# Antibody edits against an iron-only hydrogenase system regulator

Target, a bacterial iron-only hydrogenase system regulator or one domain of it: MDSRVSVISIIIKDEEAAGTVNELLHEFRQYIVGRMGIPYRERKVSIISVVLDAPGDVTSSLSGKLGMIDGVSAKTLTAKM

Starting antibody Fv: VH: EVQLVQSGAEVKKPGESLKISCKGSGYDFKLQFIGWVRQMPGEGLEWLGIIDLDKGRTKYSPSFQGQVTISVDKSINTAYLHWSSLKASDTAMYFCARQVFYTDDDDDDSEFYDPWGQGTLVTVSS VL: EIQMTQSPSTLSASVGDRVTITCRASQSVDSDLAWYQQKPGKAPKLLIYKASSLESGVPSRFSASGSGTEFTLTISGLQPDDFATYYCQQTEYYPWAFGQGTKVEIK

Structure prediction before any mutation:
Amino acid sequence: MDSRVSVISIIIKDEEAAGTVNELLHEFRQYIVGRMGIPYRERKVSIISVVLDAPGDVTSSLSGKLGMIDGVSAKTLTAKM
Amino acid sequence: EVQLVQSGAEVKKPGESLKISCKGSGYDFKLQFIGWVRQMPGEGLEWLGIIDLDKGRTKYSPSFQGQVTISVDKSINTAYLHWSSLKASDTAMYFCARQVFYTDDDDDDSEFYDPWGQGTLVTVSS
Amino acid sequence: EIQMTQSPSTLSASVGDRVTITCRASQSVDSDLAWYQQKPGKAPKLLIYKASSLESGVPSRFSASGSGTEFTLTISGLQPDDFATYYCQQTEYYPWAFGQGTKVEIK
């Protein structure tokens, strides 16, 4: 019901997971305000920051789904507005 | 209100198959996850694994990988725990629980189980 | 895998006592720790999430603190209803893990 602004920080350690991550972000695209990605080849990771404006259960679901992907870690911070 | 209702107690013999169920209500199943927890008689809680109710993706505890199968029938919002061949050591109480991913204020996310199903007692004996 | 060790495994206390249960993680789990209460024959019940946040409907005599590798659950003014087994659970890394439990027995 109440929409909130959140940031999900995503670290992709296994490049084969990038497709799955991007597919999930596409499914939730209506809630995404913006995103930034950095392929950091020196450490062989990709870093994505995603800003959402969504109900809490939607944000929680996306965060949980990302955390279920092997080689992916995700942390969510919700802004007090 | 979110509720999880598990199938009834089972008395089985070694070598038999078994599938126990956990039916949820009161939430949007596309957004939810169900975990399974084992409690052997007189023992503590052991995490078995988790399933994404929408995608069917699972994670298992390494101790249980290959020994049980977690699955979902999303048309009836039901998660399952399945053994192809029961052992006496499978005798235990089995709980399902909804995994909550929760963020609040300026804090990081947190995860926990709430609510829990009532439990299913599985007894495997000759 | 992260190992969670609770102490003590069992304690006996009187109504009105202040009791403290400790949970130690083998590596940092930040604040991603929950506490559960389980009474005989019942499902576990959430008491504390995010290491220190009290779940709605839980009596204020329960409190918790900690971060990283060491966490405590405190019951101030133990009541007969508090006879139960208490479990911590880390939720920072898969596989999730419970402590072995602390049984609180009322004298």
């Amino acid at each position: 019901m109440d929409s909130r602004v959140s940031v999900i920080s995503i670290i992709i350690k296994d490049e084969e997971a990038a497709g799955t991550v991007n597919e999930l972000l596409h499914e939730f695209r209506q809630y995404i305000v913006g995103r930034m990605g950095i392929p950091y080849r020196e450490r062989k990771v990709s870093i994505i920051s995603v800003v959402l404006d969504a109900p809490g259960d939607v944000t929680s679901s996306l965060s949980g789904k990302l955390g279920m992907i092997d080689g992916v870690s995700a942390k969510t911070l919700t802004a007090k507005m | 209100e979110v509720q999880l209702v598990q199938s009834g107690a089972e008395v089985k013999k070694p070598g038999e198959s078994l599938k126990i169920s956990c039916k949820g209500s009161g939430y949007d199943f596309k957004l939810q996850f169900i975990g399974w927890v084992r409690q052997m008689p007189g023992e503590g809680l052991e995490w078995l694994g988790i399933i994404d109710l929408d995608k069917g993706r699972t994670k298992y505890s390494p101790s249980f990988q290959g020994q049980v199968t977690i699955s979902v029938d999303k048309s009836i919002n039901t998660a399952y725990l399945h053994w192809s061949s029961l052992k006496a050591s499978d005798t235990a109480m089995y709980f399902c629980a909804r995994q909550v991913f929760y963020t609040d204020d300026d804090d990081d996310d947190s995860e926990f189980y709430d609510p829990w199903g009532q439990g299913t007692l599985v007894t495997v004996s000759s | 895998e992260i190992q969670m060790t609770q102490s003590p495994s069992t304690l006996s206390a009187s109504v009105g006592d202040r009791v403290t249960i400790t949970c130690r993680a083998s590596q940092s789990v930040d604040s991603d720790l929950a506490w559960y209460q389980q009474k005989p024959g019942k499902a576990p019940k959430l008491l504390i999430y995010k290491a220190s946040s009290l779940e709605s409907g839980v009596p204020s005599r329960f409190s918790a603190s900690g971060s990283g590798t060491e966490f405590t659950l405190t019951i101030s003014g133990l009541q007969p209803d508090d006879f139960a087994t208490y479990y911590c659970q880390q939720t920072e890394y898969y596989p999730w893990a419970f402590g072995q439990g602390t049984k609180v027995e009322i004298k």

The site spans a target helix from D57 to M68, the loop residue D70, a strand from K75 to T78, and nearby E27 and R4. Heavy-chain CDR-H1 and CDR-H2 meet the helix, CDR-H3 reaches from helix to strand, and light-chain acids pair with target K75.

The structures are computed, so every effect on binding is a prediction, not a measurement. Numbering is sequential along each chain. Each trial edits the template, the best design so far.

## Heavy-chain K55→N + D108→Y

K55→N + D108→Y ranks better than the start and becomes the template. In CDR-H2, N55 gives up the lysine's salt bridge with target E27. In CDR-H3, Y108 rests against target L77, which the aspartate only grazed, and heavy-chain D106 gains a backbone hydrogen bond with target T78. A ring plausibly suits leucine better than a charge does, but neither edit is isolated.

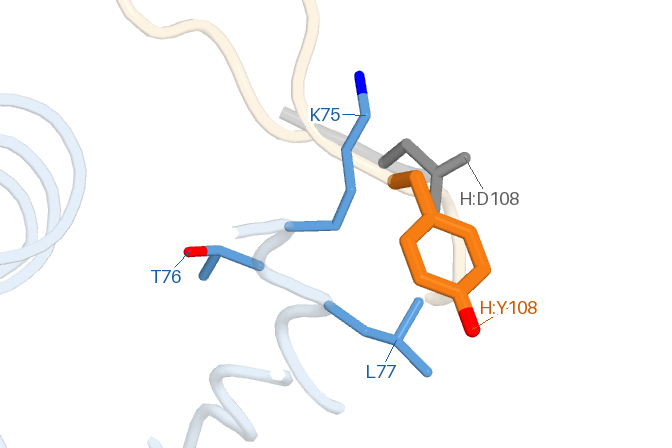
Heavy-chain D108→Y beside target K75, T76 and L77, with the old side chain gray, the new one orange and target residues blue. The close-ups each come from a single predicted structure, whose polar contacts are dashed; some don't hold up in repeat predictions, and the text doesn't count them.

## Heavy-chain F33→T + D52→Y + Y108→L

F33→T + D52→Y + Y108→L scores far below the template, and the complex has no reliable pose. The edits remove the CDR-H1 ring lying over target G64 and K65, a CDR-H2 salt bridge to K65, and the ring against target L77. Losing both kinds of hold on K65 may be costly, though blame cannot be assigned.

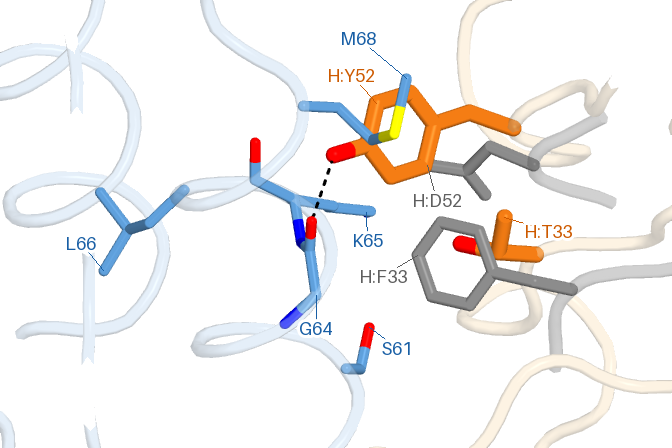
Heavy-chain F33→T + D52→Y near target G64, K65 and M68.

## Heavy-chain F101→Y

F101→Y is predicted to be harmless, with no gain, and the template stays. The CDR-H3 tyrosine extends contact from target S60 to S63 and G64 but loses the backbone hydrogen bond to S60. The changes may offset each other.

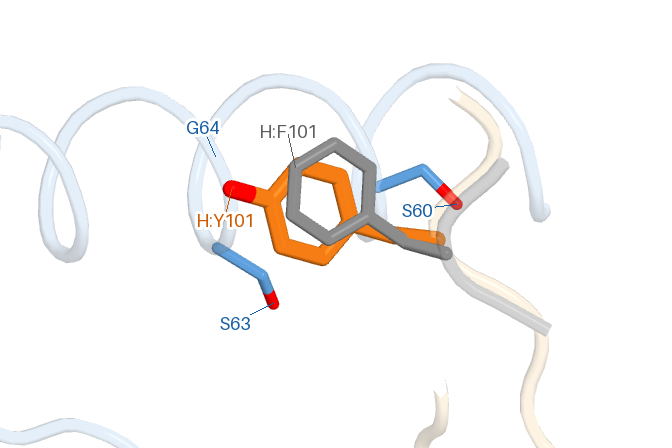
Heavy-chain F101→Y with target S60, S63 and G64.

## Heavy-chain F101→S + D106→Q + Y108→L

F101→S + D106→Q + Y108→L ranks level with the template and is not kept. S101 replaces ring contact with a side-chain hydrogen bond to target S60. Q106 loses the bonds to target T78 and K80, and L108 only brushes target T76. Since leucine is tolerated here, the collapse in the second trial more likely arose at heavy-chain 33 or 52.

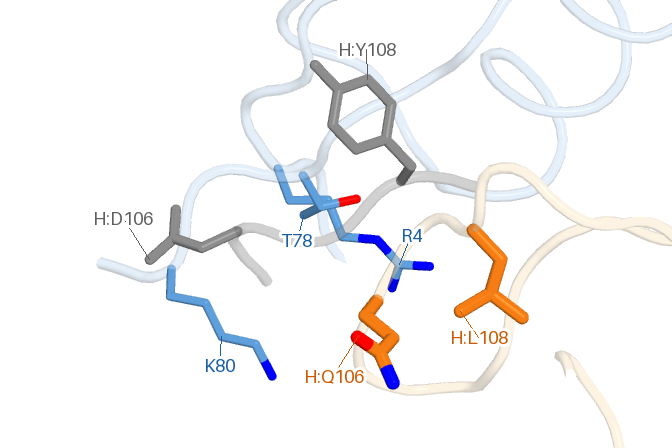
Heavy-chain D106→Q + Y108→L near target R4, T78 and K80, with the old binder overlaid on the new pose.

## Heavy-chain F33→W + Y108→H + D109→Q

F33→W + Y108→H + D109→Q is predicted to be harmful. W33 covers more helix, adding target S61 and M68, but H108 leaves target L77. Q109 still bonds to the backbone of target T76, though the backbone-to-backbone pairing is gone, as is that of heavy-chain D106 with target T78. A looser hold on the strand may outweigh the wider helix contact.

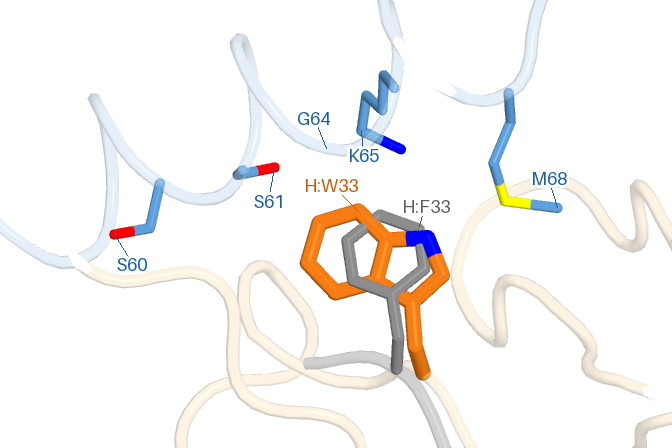
Heavy-chain F33→W over target S61, G64, K65 and M68.

## Light-chain Y94→F

Y94→F ranks worse. The CDR-L3 tyrosine lightly touches target G67 and M68, while phenylalanine reaches only G67. Farther away, heavy-chain T103 and D105 lose their bonds to target T78 and R4. The hydroxyl may help position the Fv, but its direct contacts explain little.

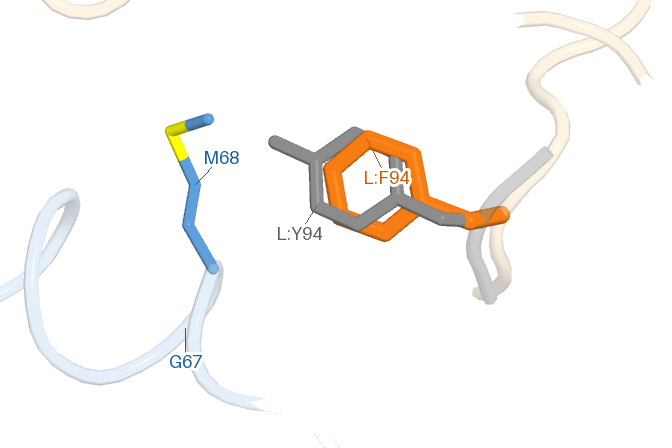
Light-chain Y94→F beside target G67 and M68.

## Heavy-chain F101→Y + E111→V + light-chain D32→N

F101→Y + E111→V + D32→N scores above the template, and all three edits carry forward. Y101 lies along target S60, S63 and G64, this time keeping the backbone bond to S60. Position 111 has no lasting target contact as either residue, and light-chain N32 gives up a salt bridge with target K75.

F101→Y alone was neutral, so the gain probably involves the other edits. Both remove negative charge from a very acidic binding surface, which might ease internal repulsion.

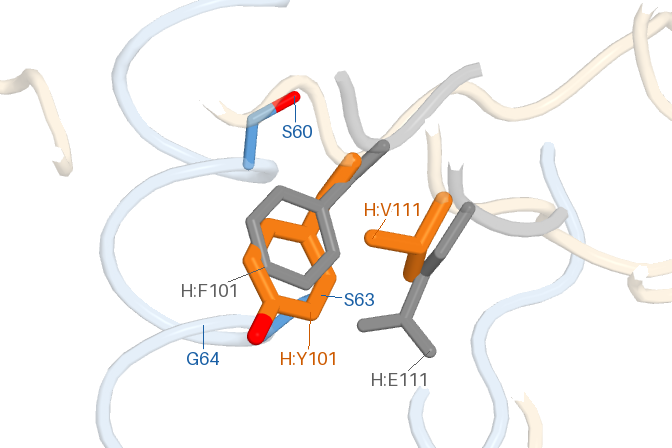
Heavy-chain F101→Y + E111→V with target S60, S63 and G64.

## Heavy-chain I50→Y

I50→Y ranks far worse. The CDR-H2 tyrosine presses against target M68, which isoleucine only skims in this template. However, heavy-chain Y101 loses target S63, and heavy-chain T103 loses its bond to target T78. The ring may be too bulky for the space around M68, disturbing the fit elsewhere.

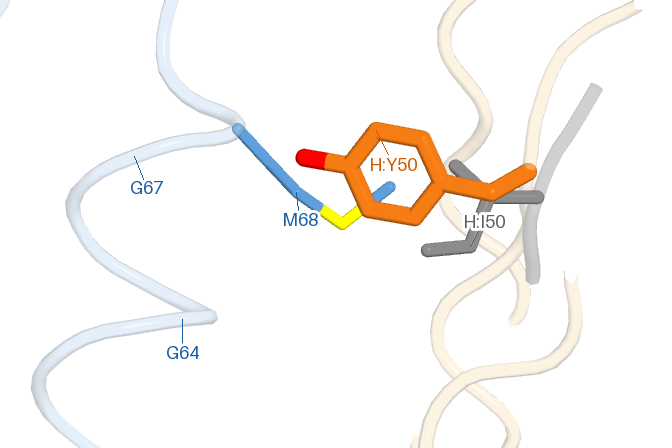
Heavy-chain I50→Y near target G64, G67 and M68.

## Heavy-chain Y108→V

Y108→V is predicted to be harmful. Tyrosine makes light contact with target T76 and L77, whereas valine brushes only T76. The short, branched side chain may lack the reach for this strand, although leucine's earlier tolerance alongside other edits suggests a ring is not always required.

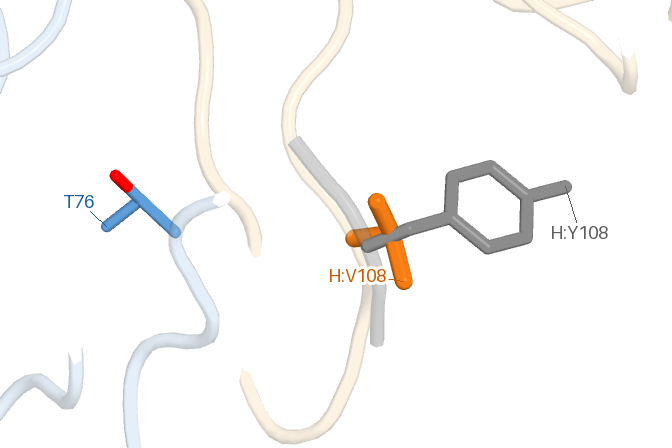
Heavy-chain Y108→V beside target T76.

## Light-chain Y94→S

Y94→S scores below the template. Serine loses the slight contact with target G67 and M68. Heavy-chain Q32 takes over from L31 at target S61, and heavy-chain T103 loses its bond to target T78. Since neither a ring nor a hydroxyl alone matches tyrosine, the position appears to favor both together.

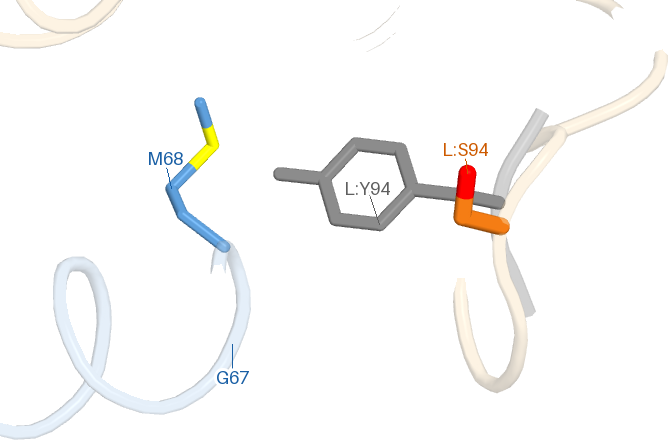
Light-chain Y94→S near target G67 and M68.

## Heavy-chain Q99→R

Q99→R is predicted to be helpful and enters the template. Glutamine at the base of CDR-H3 makes no sustained target contact, but the longer arginine hydrogen-bonds to both the side chain and backbone of target S60. Heavy-chain Y101 gives up its own bond to S60, meets target T59 and bonds to target T76. Arginine's reach and hydrogen-bond donors likely suit this polar patch, letting the tyrosine bridge helix and strand.

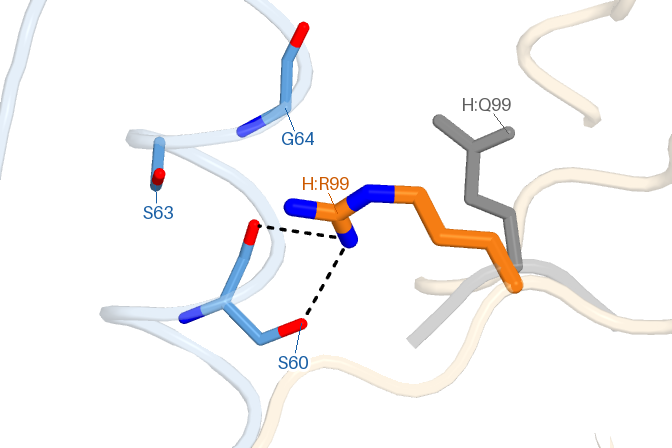
Heavy-chain Q99→R with target S60, S63 and G64.

## Heavy-chain T103→E + D106→P

T103→E + D106→P ranks worse. In CDR-H3, T103 bonds to target R4 and rests on T78; E103 forms a salt bridge with R4 but leaves T78. P106, like the aspartate, only grazes the strand. Heavy-chain K59 loses its salt bridge to target D70, and heavy-chain Y101 slides from target T59 and S63 toward G56 and D57. These losses may outweigh the new charge pair.

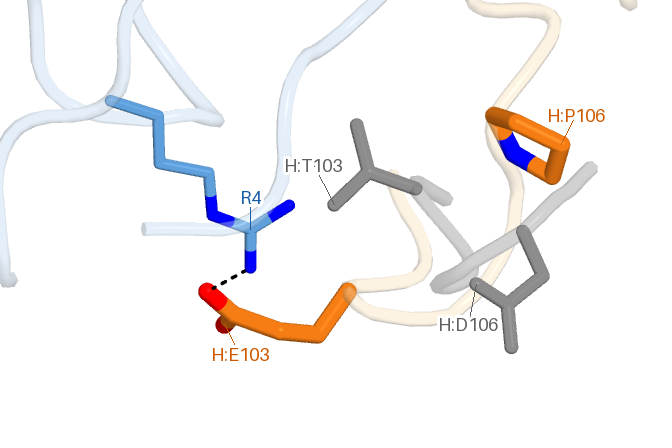
Heavy-chain T103→E + D106→P near target R4, with the old binder overlaid on the new pose.

## Heavy-chain T103→E + F112→Y

T103→E + F112→Y scores below the template. E103 touches target M1 and bonds to R4 through its own backbone, with no salt bridge. Position 112 stays clear of the target with either ring. The contacts with target D70, T59 and S63 vanish again, pointing toward the shared glutamate.

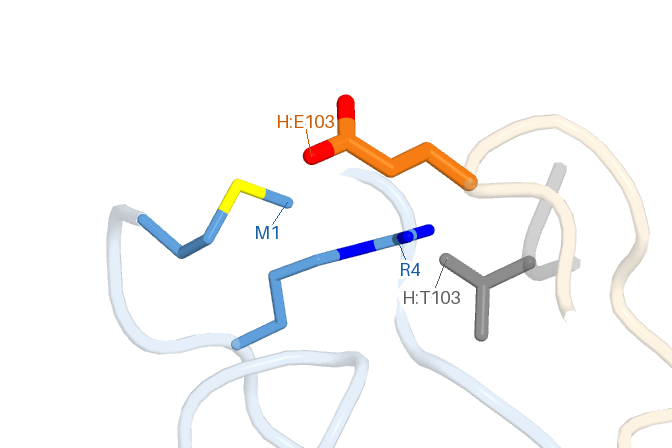
Heavy-chain T103→E with target M1 and R4, with the old binder overlaid on the new pose.

## Heavy-chain D106→P

D106→P alone is predicted to be harmful. Its backbone gains hydrogen bonding to target T78, yet heavy-chain F33, K59 and Y101 lose target M68, D70 and T59, respectively. Proline may stiffen the loop into a shape that suits the strand at the expense of the helix.

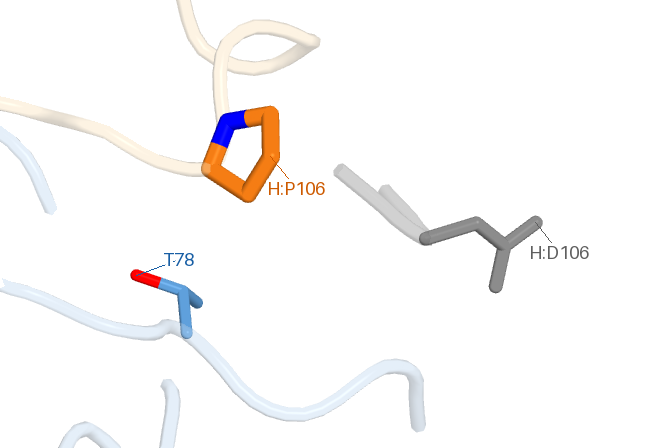
Heavy-chain D106→P beside target T78, with the old binder overlaid on the new pose.

## Heavy-chain T103→E

T103→E by itself also ranks worse. Glutamate holds target R4 only through a backbone bond and loses threonine's contact with target T78. Target D70, T59 and S63 again lose their partners, so this edit suffices for that rearrangement. The compact threonine seems to fit between R4 and T78 better than a long acid.

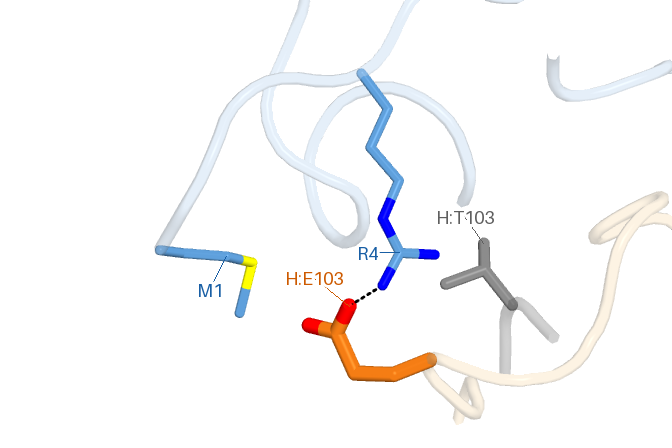
Heavy-chain T103→E near target M1 and R4, with the old binder overlaid on the new pose.

## Heavy-chain T103→E + D106→P + light-chain D30→Y

T103→E + D106→P + D30→Y scores below the template. E103 pairs with target R4 and P106 bonds to target T78, but the same D70, T59 and S63 contacts are lost. In CDR-L1, Y30 forfeits a salt bridge with target K75 and finds no replacement. Its own cost is unclear, since the heavy-chain pair is already unfavorable.

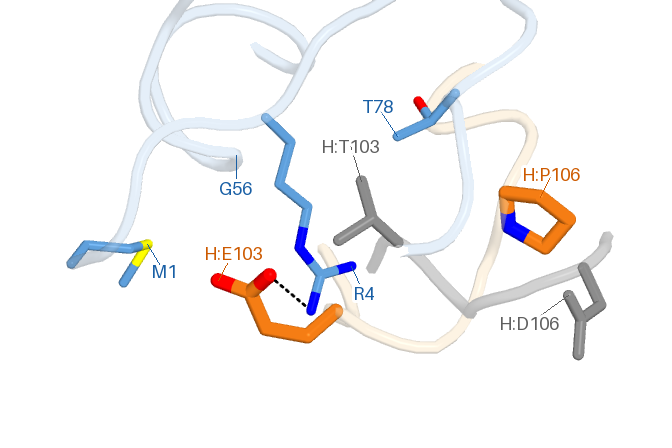
Heavy-chain T103→E + D106→P with target R4, G56 and T78, with the old binder overlaid on the new pose.

## Heavy-chain T103→E + D106→P + light-chain Y93→D

T103→E + D106→P + Y93→D is predicted to be harmful. The pose shifts, with E103 making only a backbone bond to target R4 and P106 skimming the strand. Light-chain position 93, in CDR-L3, has no stable target contact before or after. New CDR-H1 backbone bonds to target S61 and K65 apparently do not offset the recurring losses at D70, T59 and S63.

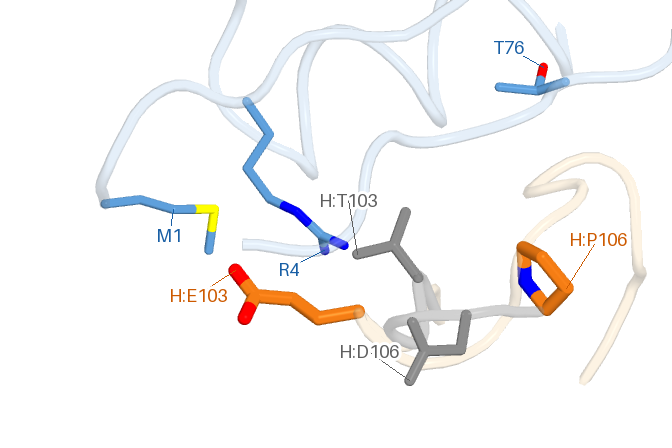
Heavy-chain T103→E + D106→P near target M1, R4 and T76, with the old binder overlaid on the new pose.

## The final design and what the target favors

The best design carries heavy-chain K55→N + Q99→R + F101→Y + D108→Y + E111→V and light-chain D32→N. It ranks far better than the start, and its interface is modeled with confidence.

Final Fv: VH: EVQLVQSGAEVKKPGESLKISCKGSGYDFKLQFIGWVRQMPGEGLEWLGIIDLDNGRTKYSPSFQGQVTISVDKSINTAYLHWSSLKASDTAMYFCARRVYYTDDDDYDSVFYDPWGQGTLVTVSS VL: EIQMTQSPSTLSASVGDRVTITCRASQSVDSNLAWYQQKPGKAPKLLIYKASSLESGVPSRFSASGSGTEFTLTISGLQPDDFATYYCQQTEYYPWAFGQGTKVEIK

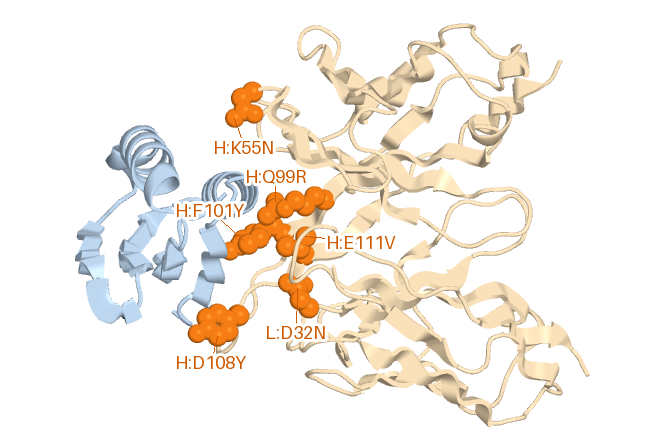
The final complex, with the target pale blue, the binder pale orange and side chains that differ from the start as orange spheres.

On the target helix, the predictions favor a long hydrogen-bond donor, arginine, at heavy-chain 99 for S60, with heavy-chain Y101 bridging to target T76. Heavy-chain F33 covers target G64, K65 and M68, while heavy-chain D52 and D54 supply acids for K65. Around M68, the preference is for a moderate aliphatic side chain at heavy-chain 50 and tyrosine at light-chain 94. The best design also keeps heavy-chain K59 paired with target D70.

Along the strand, the predictions favor compact, polar threonine at heavy-chain 103 and tyrosine at heavy-chain 108 against target K75 to L77. Backbone pairing of heavy-chain D109 with target T76 persists, as do acids at heavy-chain 105 for target R4 and light-chain 30 and 92 for target K75.

The predictions argue against heavy-chain Y50, E103, P106 and V108, against light-chain F94 or S94, and against the combination containing heavy-chain T33 and Y52. An added contact tends to be favored only when the hold on both helix and strand survives.